# A minibinder against Cyanidiaceae thioredoxin reductase

The target is thioredoxin reductase from Cyanidiaceae.

Target sequence: MGRSSLDGEAEKQVKSALEERGVVVVFSKTYCGFCAAVKRLFERLGIPYKALELDLLPLGAAMQRVLAGMTGQRTVPSVWVRGQHLGGNDAVQELYRAGRLLPILDAAGIVHG

Starting binder sequence: SELERRLERMSELIRAAPSRESKRRTALRYIEKNLPPRPARHYLKPLDDIVDDAWAEHEEEQAAAAQ

Predicted starting complex, target first:
């Protein structure tokens, strides 16, 4: 038997968010400093993103559990491009420093500035 | 904004604290001194989430260092 119907609904919301194209998808919390850091990077680079603030969503805690089960990452930010998990703030900052972030966005069809 | 900078600073200080208990103390002290005044009950749920998230990150860092 699977988890409760709340977990099933949370999984649907996560998967629906991951269908978004043309933007980076960020699972976030409004009080999270590392979420703020990754958003500032995207804003500075003109990278379009959609943030889902899990602390404001009724199913946010369940969605975070779903994301942890999918990826092994239990924390926010959880950053996704075209349905693929990039990781958290440290991972994304390192991808940028290594010159790998923008080519990933280009391959995913995400127009950036 | 200044709030975003303070939140980022809080996250850095919590990361540096070595134990779950010290991360909680660091978060609580930072909130009390550096974030807008609010009744303490408004911080209880975010505090728990902040500490849980920071501890999960710490566990990942410890696992990576053991490799």
């Amino acid at each position: 038997m699977g988890r409760s119907s709340l977990d099933g609904e949370a999984e649907k919301q996560v998967k629906s968010a991951l269908e978004e194209r043309g933007v980076v998808v960020v699972f976030s919390k409004t009080y999270c400093g590392f979420c703020a850091a990754v958003k500032r990077l995207f804003e500075r680079l003109g990278i379009p993103y959609k943030a889902l603030e899990l602390d404001l969503l009724p199913l946010g805690a369940a969605m975070q559990r779903v994301l942890a089960g999918m990826t092994g990452q239990r924390t926010v930010p959880s950053v996704w491009v075209r349905g693929q998990h990039l990781g958290g703030n440290d991972a994304v900052q390192e991808l940028y420093r290594a010159g790998r972030l923008l080519p990933i966005l280009d391959a995913a069809g995400i127009v950036h500035g | 904004s200044e709030l975003e900078r303070r939140l980022e600073r809080m996250s850095e200080l919590i990361r540096a604290a070595p134990s779950r208990e010290s991360k909680r103390r660091t978060a609580l002290r930072y909130i009390e001194k550096n974030l807008p005044p609010r009744p303490a009950r408004h911080y209880l749920k975010p505090l728990d989430d902040i500490v849980d998230d920071a501890w999960a990150e710490h566990e990942e860092e410890q696992a990576a260092a053991a490799q």

None of these binders has been made or assayed, so every structure and every effect on binding is a prediction.

## Around the target's Y31, G33 and F34

The starting design is the template for the first step, L7F. The binder's L7 sits on helix 1 and rests against Y31, in a loop of the target. The mutant scores below the template and cannot be placed on the target with confidence. A rigid phenyl ring is probably an awkward fit in the space that leucine occupies.

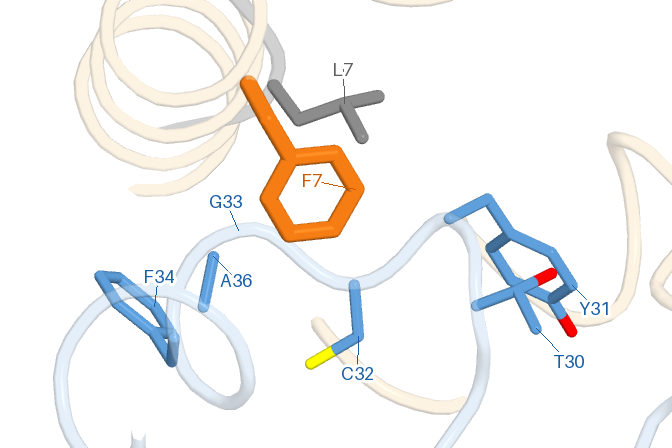
L7F laid onto the template's pose near target Y31, G33 and F34, with the old side chain in gray, the new one in orange and the target's residues in blue. Each close-up shows one of several predicted models, with close polar atoms joined by dashes; some don't hold up in repeat predictions, and the text doesn't count them.

One turn along, S11G removes a serine that lies against the target's G33 and F34 and hydrogen-bonds to the G33 backbone. This is predicted to weaken binding, and no reliable pose emerges. Glycine has no side chain to offer that backbone, and its flexibility may also loosen helix 1.

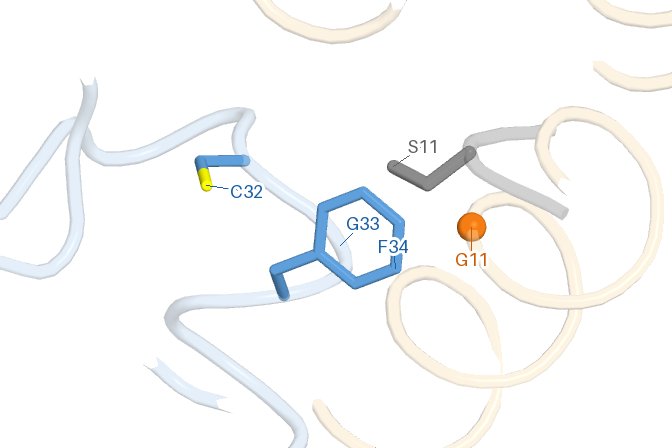
S11G beside the target's C32, G33 and F34.

On helix 3, D49Q replaces an aspartate that forms a salt bridge with the target's K29 and touches its Y31. The variant falls below the template, its placement uncertain. Glutamine is both neutral and longer, so either the lost charge or a poorer fit beside the ring could be responsible.

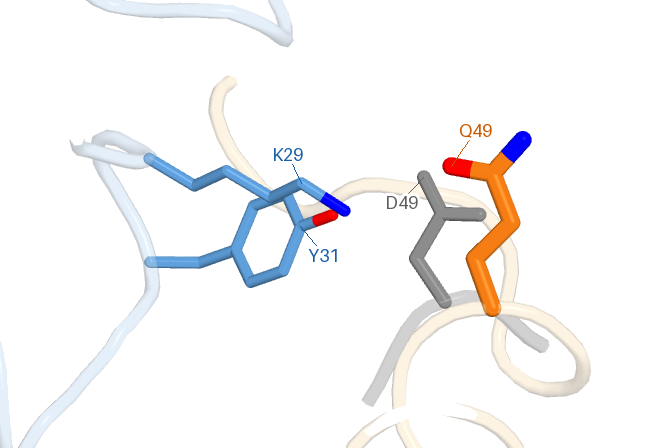
D49Q overlaid on the template's pose, with target K29 and Y31.

S11I returns to the serine that bonds to the target's G33 backbone, this time with a branched hydrocarbon. Predicted binding weakens, and the binder has no convincing pose. Like glycine, isoleucine has no side chain capable of hydrogen bonding, which suggests that this spot calls for a polar group. The starting design remains the template.

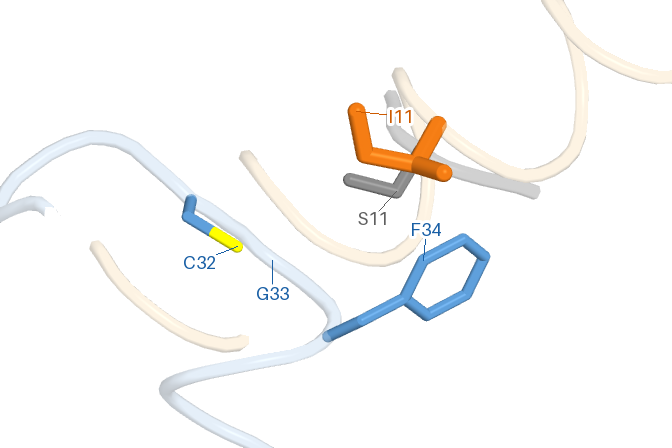
S11I superimposed on the template's pose, next to target C32, G33 and F34.

## Helix 3 and the target's Q73 to V76 loop

The next step, A56R, changes a small helix 3 residue that sits against the target's R74. It scores below the template and yields no dependable complex. A long, positive side chain beside another arginine plausibly brings both crowding and repulsion.

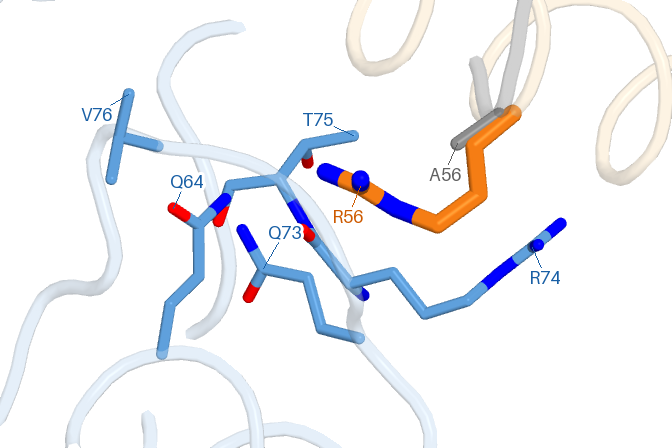
A56R laid onto the template's pose, near the target's Q73, R74, T75 and V76.

E57R reverses the charge of the neighboring glutamate, which touches the target's F34 and lies close to its acidic D90. The mutant scores far above the template and replaces it. R57 keeps the F34 contact, reaches the target's T75 and hydrogen-bonds to the backbone of its V76. Elsewhere, the binder's Y43 now meets target Y31, while the binder's D53 and E60 hydrogen-bond to target Y31 and T75, respectively. Trading a repulsion for a backbone anchor seems to seat the whole helix better.

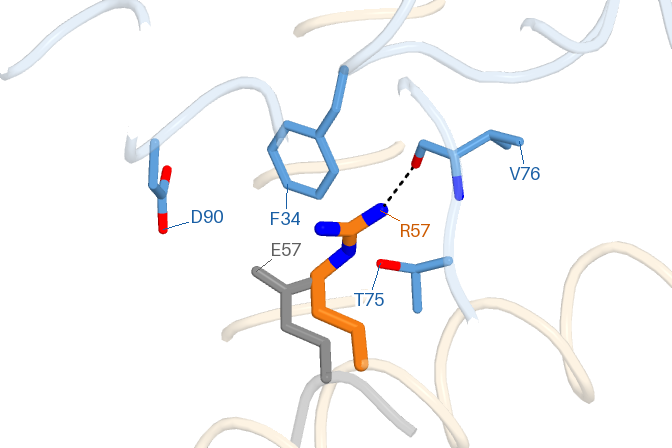
E57R among the target's F34, T75, V76 and D90.

P39V alters a proline early in helix 3 that has no lasting contact with the target. The mutation is predicted to strengthen binding and is carried forward. V39 makes no lasting contact either, although the binder's E4 now leans on target R40 and its D49 on target Y31. Removing proline's backbone constraint may let the helices adjust, but local contacts do not explain the gain.

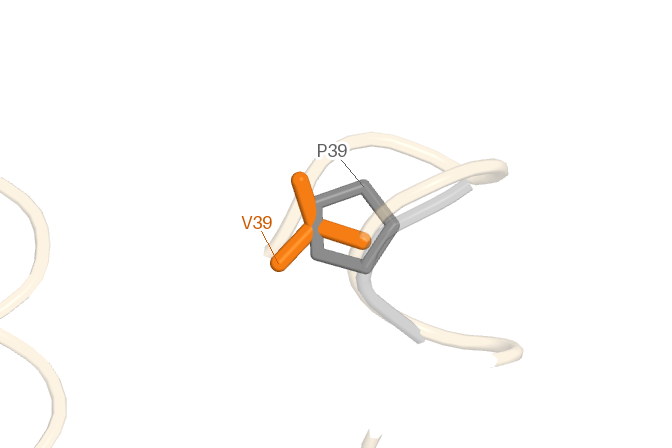
P39V, with no target residue near enough to be drawn.

## The target's K29 to R40 stretch

S11D puts a carboxylate in place of the hydroxyl that bonds to the target's G33 backbone. This variant scores above the template and becomes the new one. D11 still lies against the target's G33 and F34, and now hydrogen-bonds to the backbone of both. These residues begin a helix, where exposed amide groups and the helix dipole favor a short, negative acceptor. That would explain why aspartate improves on serine while glycine and isoleucine fall short.

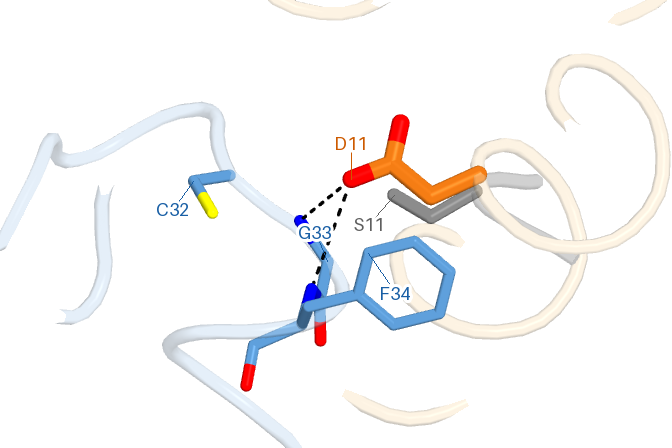
S11D alongside target C32, G33 and F34.

D49W/D53K changes two aspartates on helix 3. In this template D49 touches the target's Y31, while D53 hydrogen-bonds to that tyrosine and forms a salt bridge with target K29. Together the mutations are predicted to weaken binding greatly, leaving no trustworthy pose. A lysine facing K29 is likely to be repelled, and tryptophan may crowd Y31, but the two effects cannot be separated here.

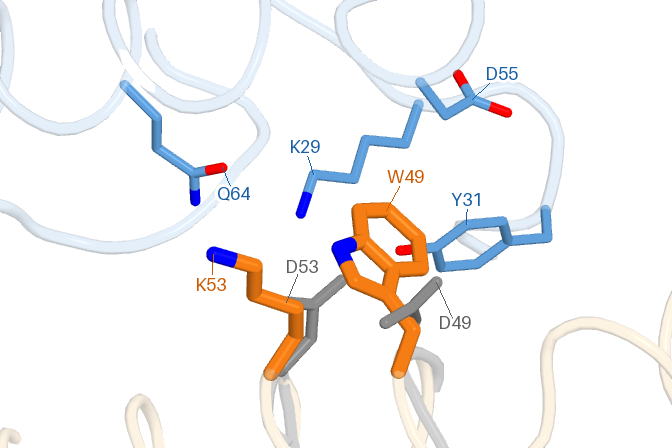
D49W/D53K overlaid on the template's pose, with target K29, Y31, D55 and Q64.

E8D shortens a helix 1 glutamate that lies across the target's G33 and A37 and pairs with its R40. The result scores far below the template. D8 holds no persistent contact, and nearby the binder's E4 leaves target A36 and E43, while its R5 moves away from target R40. Since the charge is unchanged, the likely problem is reach, perhaps compounded by aspartate's lower preference for helices.

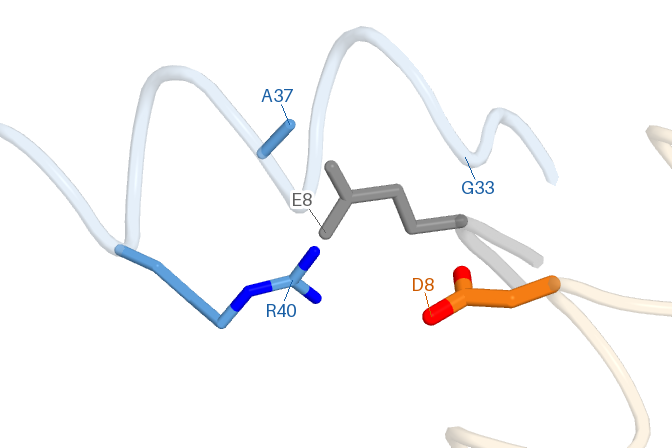
E8D with the target's G33, A37 and R40.

With K45A, helix 3 loses a lysine that does not consistently touch the target. Predicted binding is essentially unchanged, and the template keeps K45. The alanine is equally uninvolved, as expected for a position outside the interface. The binder's R5 is no longer close to target R40, without evident benefit.

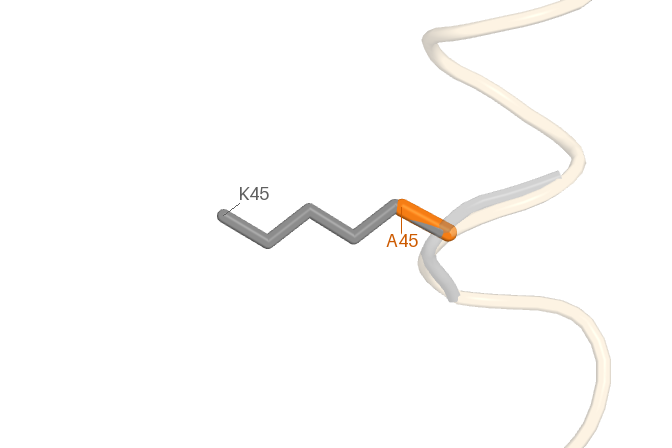
K45A, with no target residue within drawing distance.

L7H swaps the leucine beside the target's Y31 for a polar ring. It scores far below the template, and its position on the target is unresolved. Taken with L7F, this suggests that rings fit poorly here, and histidine may pay a further price for burying its nitrogens.

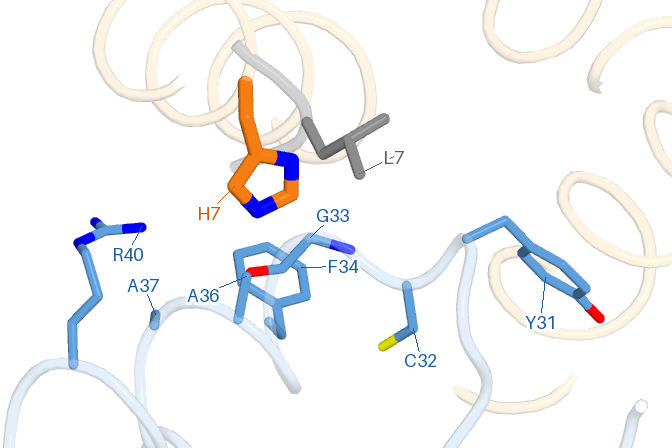
L7H superimposed on the template's pose, near target residues including Y31, G33 and F34.

## The two flanks, at the target's R40 and R74

Near the start of helix 1, R5L removes a positive charge that sits close to the target's R40. The variant scores about level with the template and is not kept. L5 rests against R40, replacing an apparent repulsion with a nonpolar contact. Water may screen the charges at this edge well enough that there is little to gain.

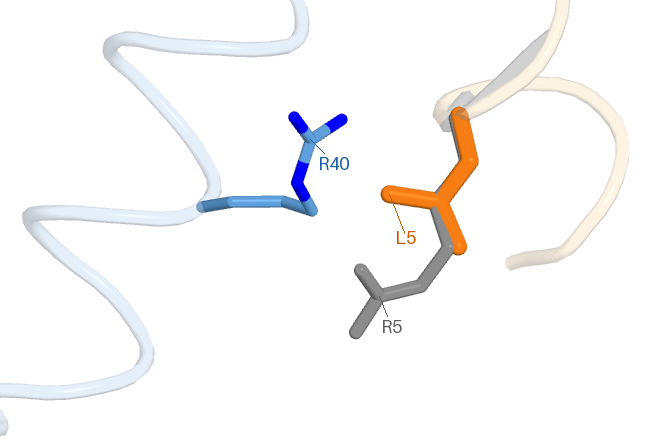
R5L next to the target's R40.

E4I/R5D changes that same arginine along with E4, which touches the target's A36 and lies near its acidic E43. The pair is predicted to weaken binding. Yet I4 contacts target A36 and R40, and D5 forms a salt bridge with R40, so the contacts do not account for the loss. An added ion pair evidently does not guarantee a better design.

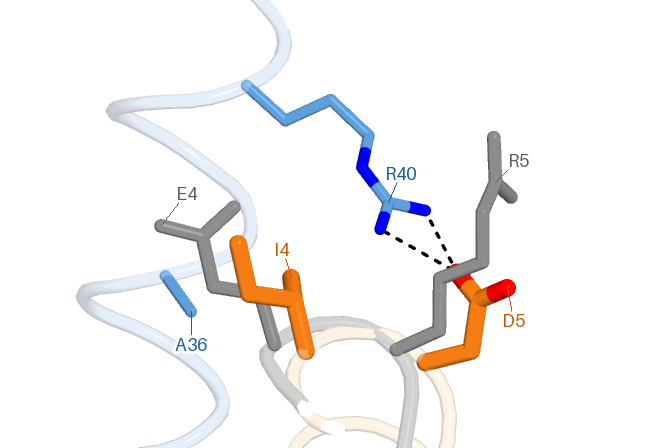
E4I/R5D beside target A36 and R40.

L7A/E60D shortens a side chain on each contact helix. L7 lies against the target's Y31, while E60 rests on target Q73 and T75 and hydrogen-bonds to T75 and the R74 backbone. The double mutant scores below the template. A7 only grazes the target's Y31 and G33. D60 exchanges the glutamate's contacts for a salt bridge with R74, and the binder's A56 gains a backbone hydrogen bond to that arginine. Thinner packing or the lost E60 bonds could each explain the drop.

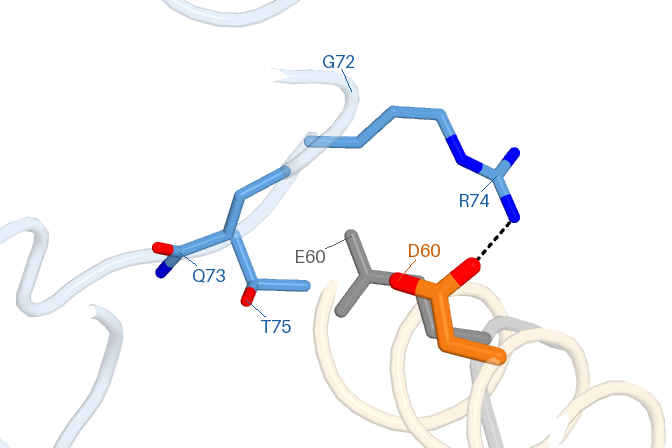
The E60D mutation with the target's G72, Q73, R74 and T75.

## The acidic side chains of helix 3

D53V takes away the aspartate that pairs with the target's K29 and hydrogen-bonds to its Y31. Predicted binding weakens sharply, with no well-defined pose. Valine can make neither interaction, so this carboxylate appears to be an anchor. Its loss may also have been enough to undo D49W/D53K, though that does not clear the tryptophan.

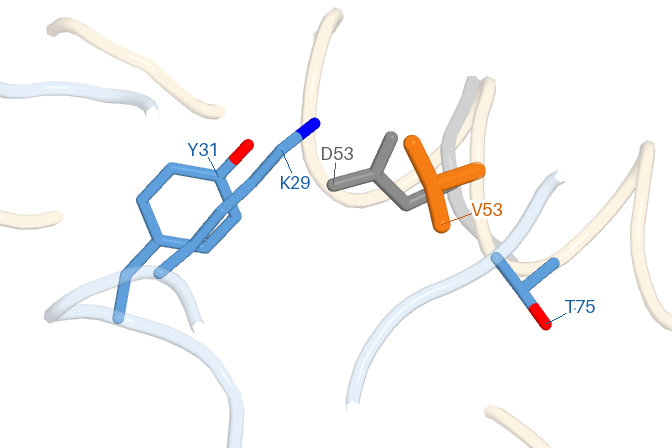
D53V laid onto the template's pose, with target K29, Y31 and T75.

E60L substitutes a hydrocarbon for the glutamate bonded to the target's T75 and R74 backbone. This step scores far below the template. L60 retains only the contact with target Q73. Along with the variant containing D60, it suggests that the loop favors a hydrogen-bond acceptor with glutamate's reach.

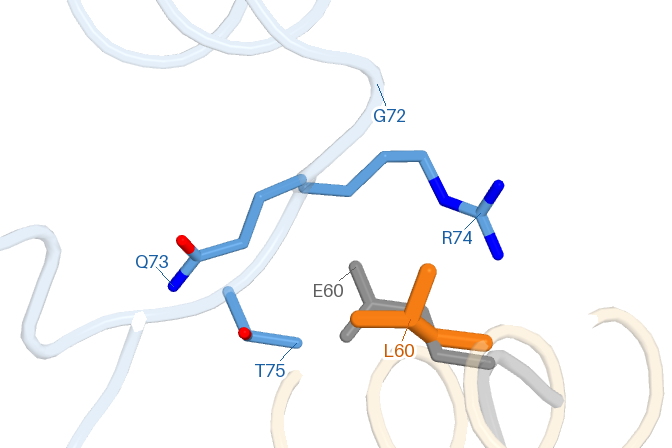
E60L against the target's G72 to T75 segment.

## Along the target's Y31 to E43

E4Q/R5Y neutralizes the two binder residues that face like charges, E4 near the target's E43 and R5 near its R40. Predicted binding stays about the same, and the template is retained. Q4 keeps the contact with target A36 and hydrogen-bonds to E43, Y5 lies against R40, and the binder's A56 gains a backbone hydrogen bond to target R74. As with R5L, tidier electrostatics at this edge seem to count for little.

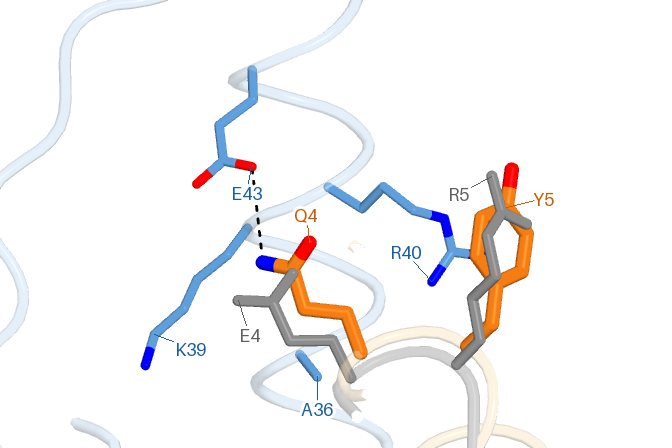
E4Q/R5Y near the target's A36, K39, R40 and E43.

E8H/P46K replaces the glutamate that covers target G33 and A37 and pairs with R40, together with a helix 3 proline that touches target Y31. The combination scores above the template and takes its place. H8 gives up the salt bridge but keeps G33 and A37 and adds the target's F34. K46 still touches Y31, and the binder's D53 now also presses against that ring, while its D11 loses the bond to the F34 backbone. Set beside E8D, this suggests that reach and packing matter more than charge at position 8. Removing a helical proline could also help, so neither mutation can claim the gain alone.

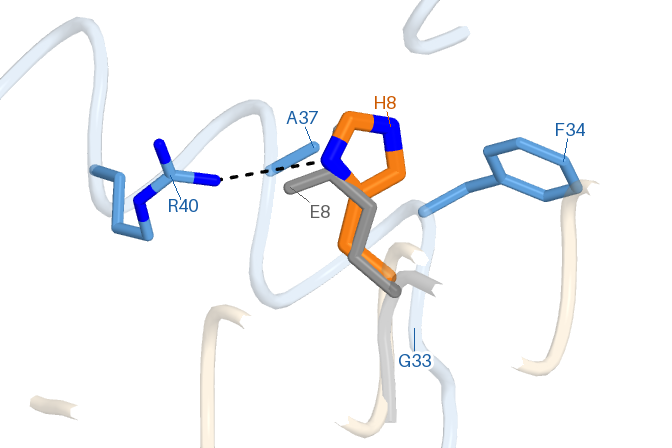
The E8H mutation among target G33, F34, A37 and R40.

## The whole interface

The best design carries E8H/S11D/P39V/P46K/E57R. It scores far above the starting design, and its interface is predicted with confidence.

Final binder sequence: SELERRLHRMDELIRAAPSRESKRRTALRYIEKNLPPRVARHYLKKLDDIVDDAWARHEEEQAAAAQ

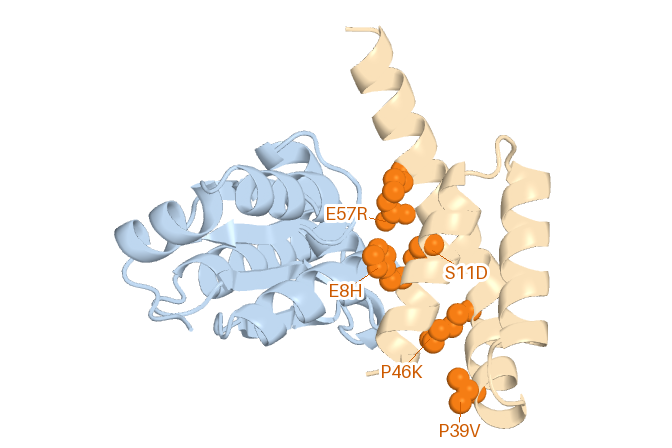
The final complex, with the target in pale blue, the binder in pale orange and the side chains that differ from the start as orange spheres.

On helix 1, the predictions favor a close fit around the target's G33 and F34. Position 11 wants a short hydrogen-bond acceptor, preferably aspartate, and position 8 a side chain long enough to cover target G33 and A37. The binder's E12 and R15 also touch F34, with R15 pairing with target D90, though neither is varied here. Leucine remains the preferred residue at position 7, even though it is not among the final design's contacts.

On helix 3, they favor aspartate at 53 for the target's K29 and Y31, arginine at 57 for its F34 and V76 backbone, and glutamate at 60 for its T75 and R74 backbone. The binder's Y43, K46, D49 and I50 gather around target Y31. Both steps that remove a proline from this helix score higher, although only P39V is seen in isolation.

The predictions argue against rings at binder position 7, aspartate at 8, glycine or isoleucine at 11, glutamine at 49, arginine at 56, and hydrophobic replacements at 53 or 60. Matching charges at positions 4 and 5 brings no predicted gain. This target appears to reward snug packing on Y31 and F34, together with polar side chains of suitable length to meet its exposed backbone.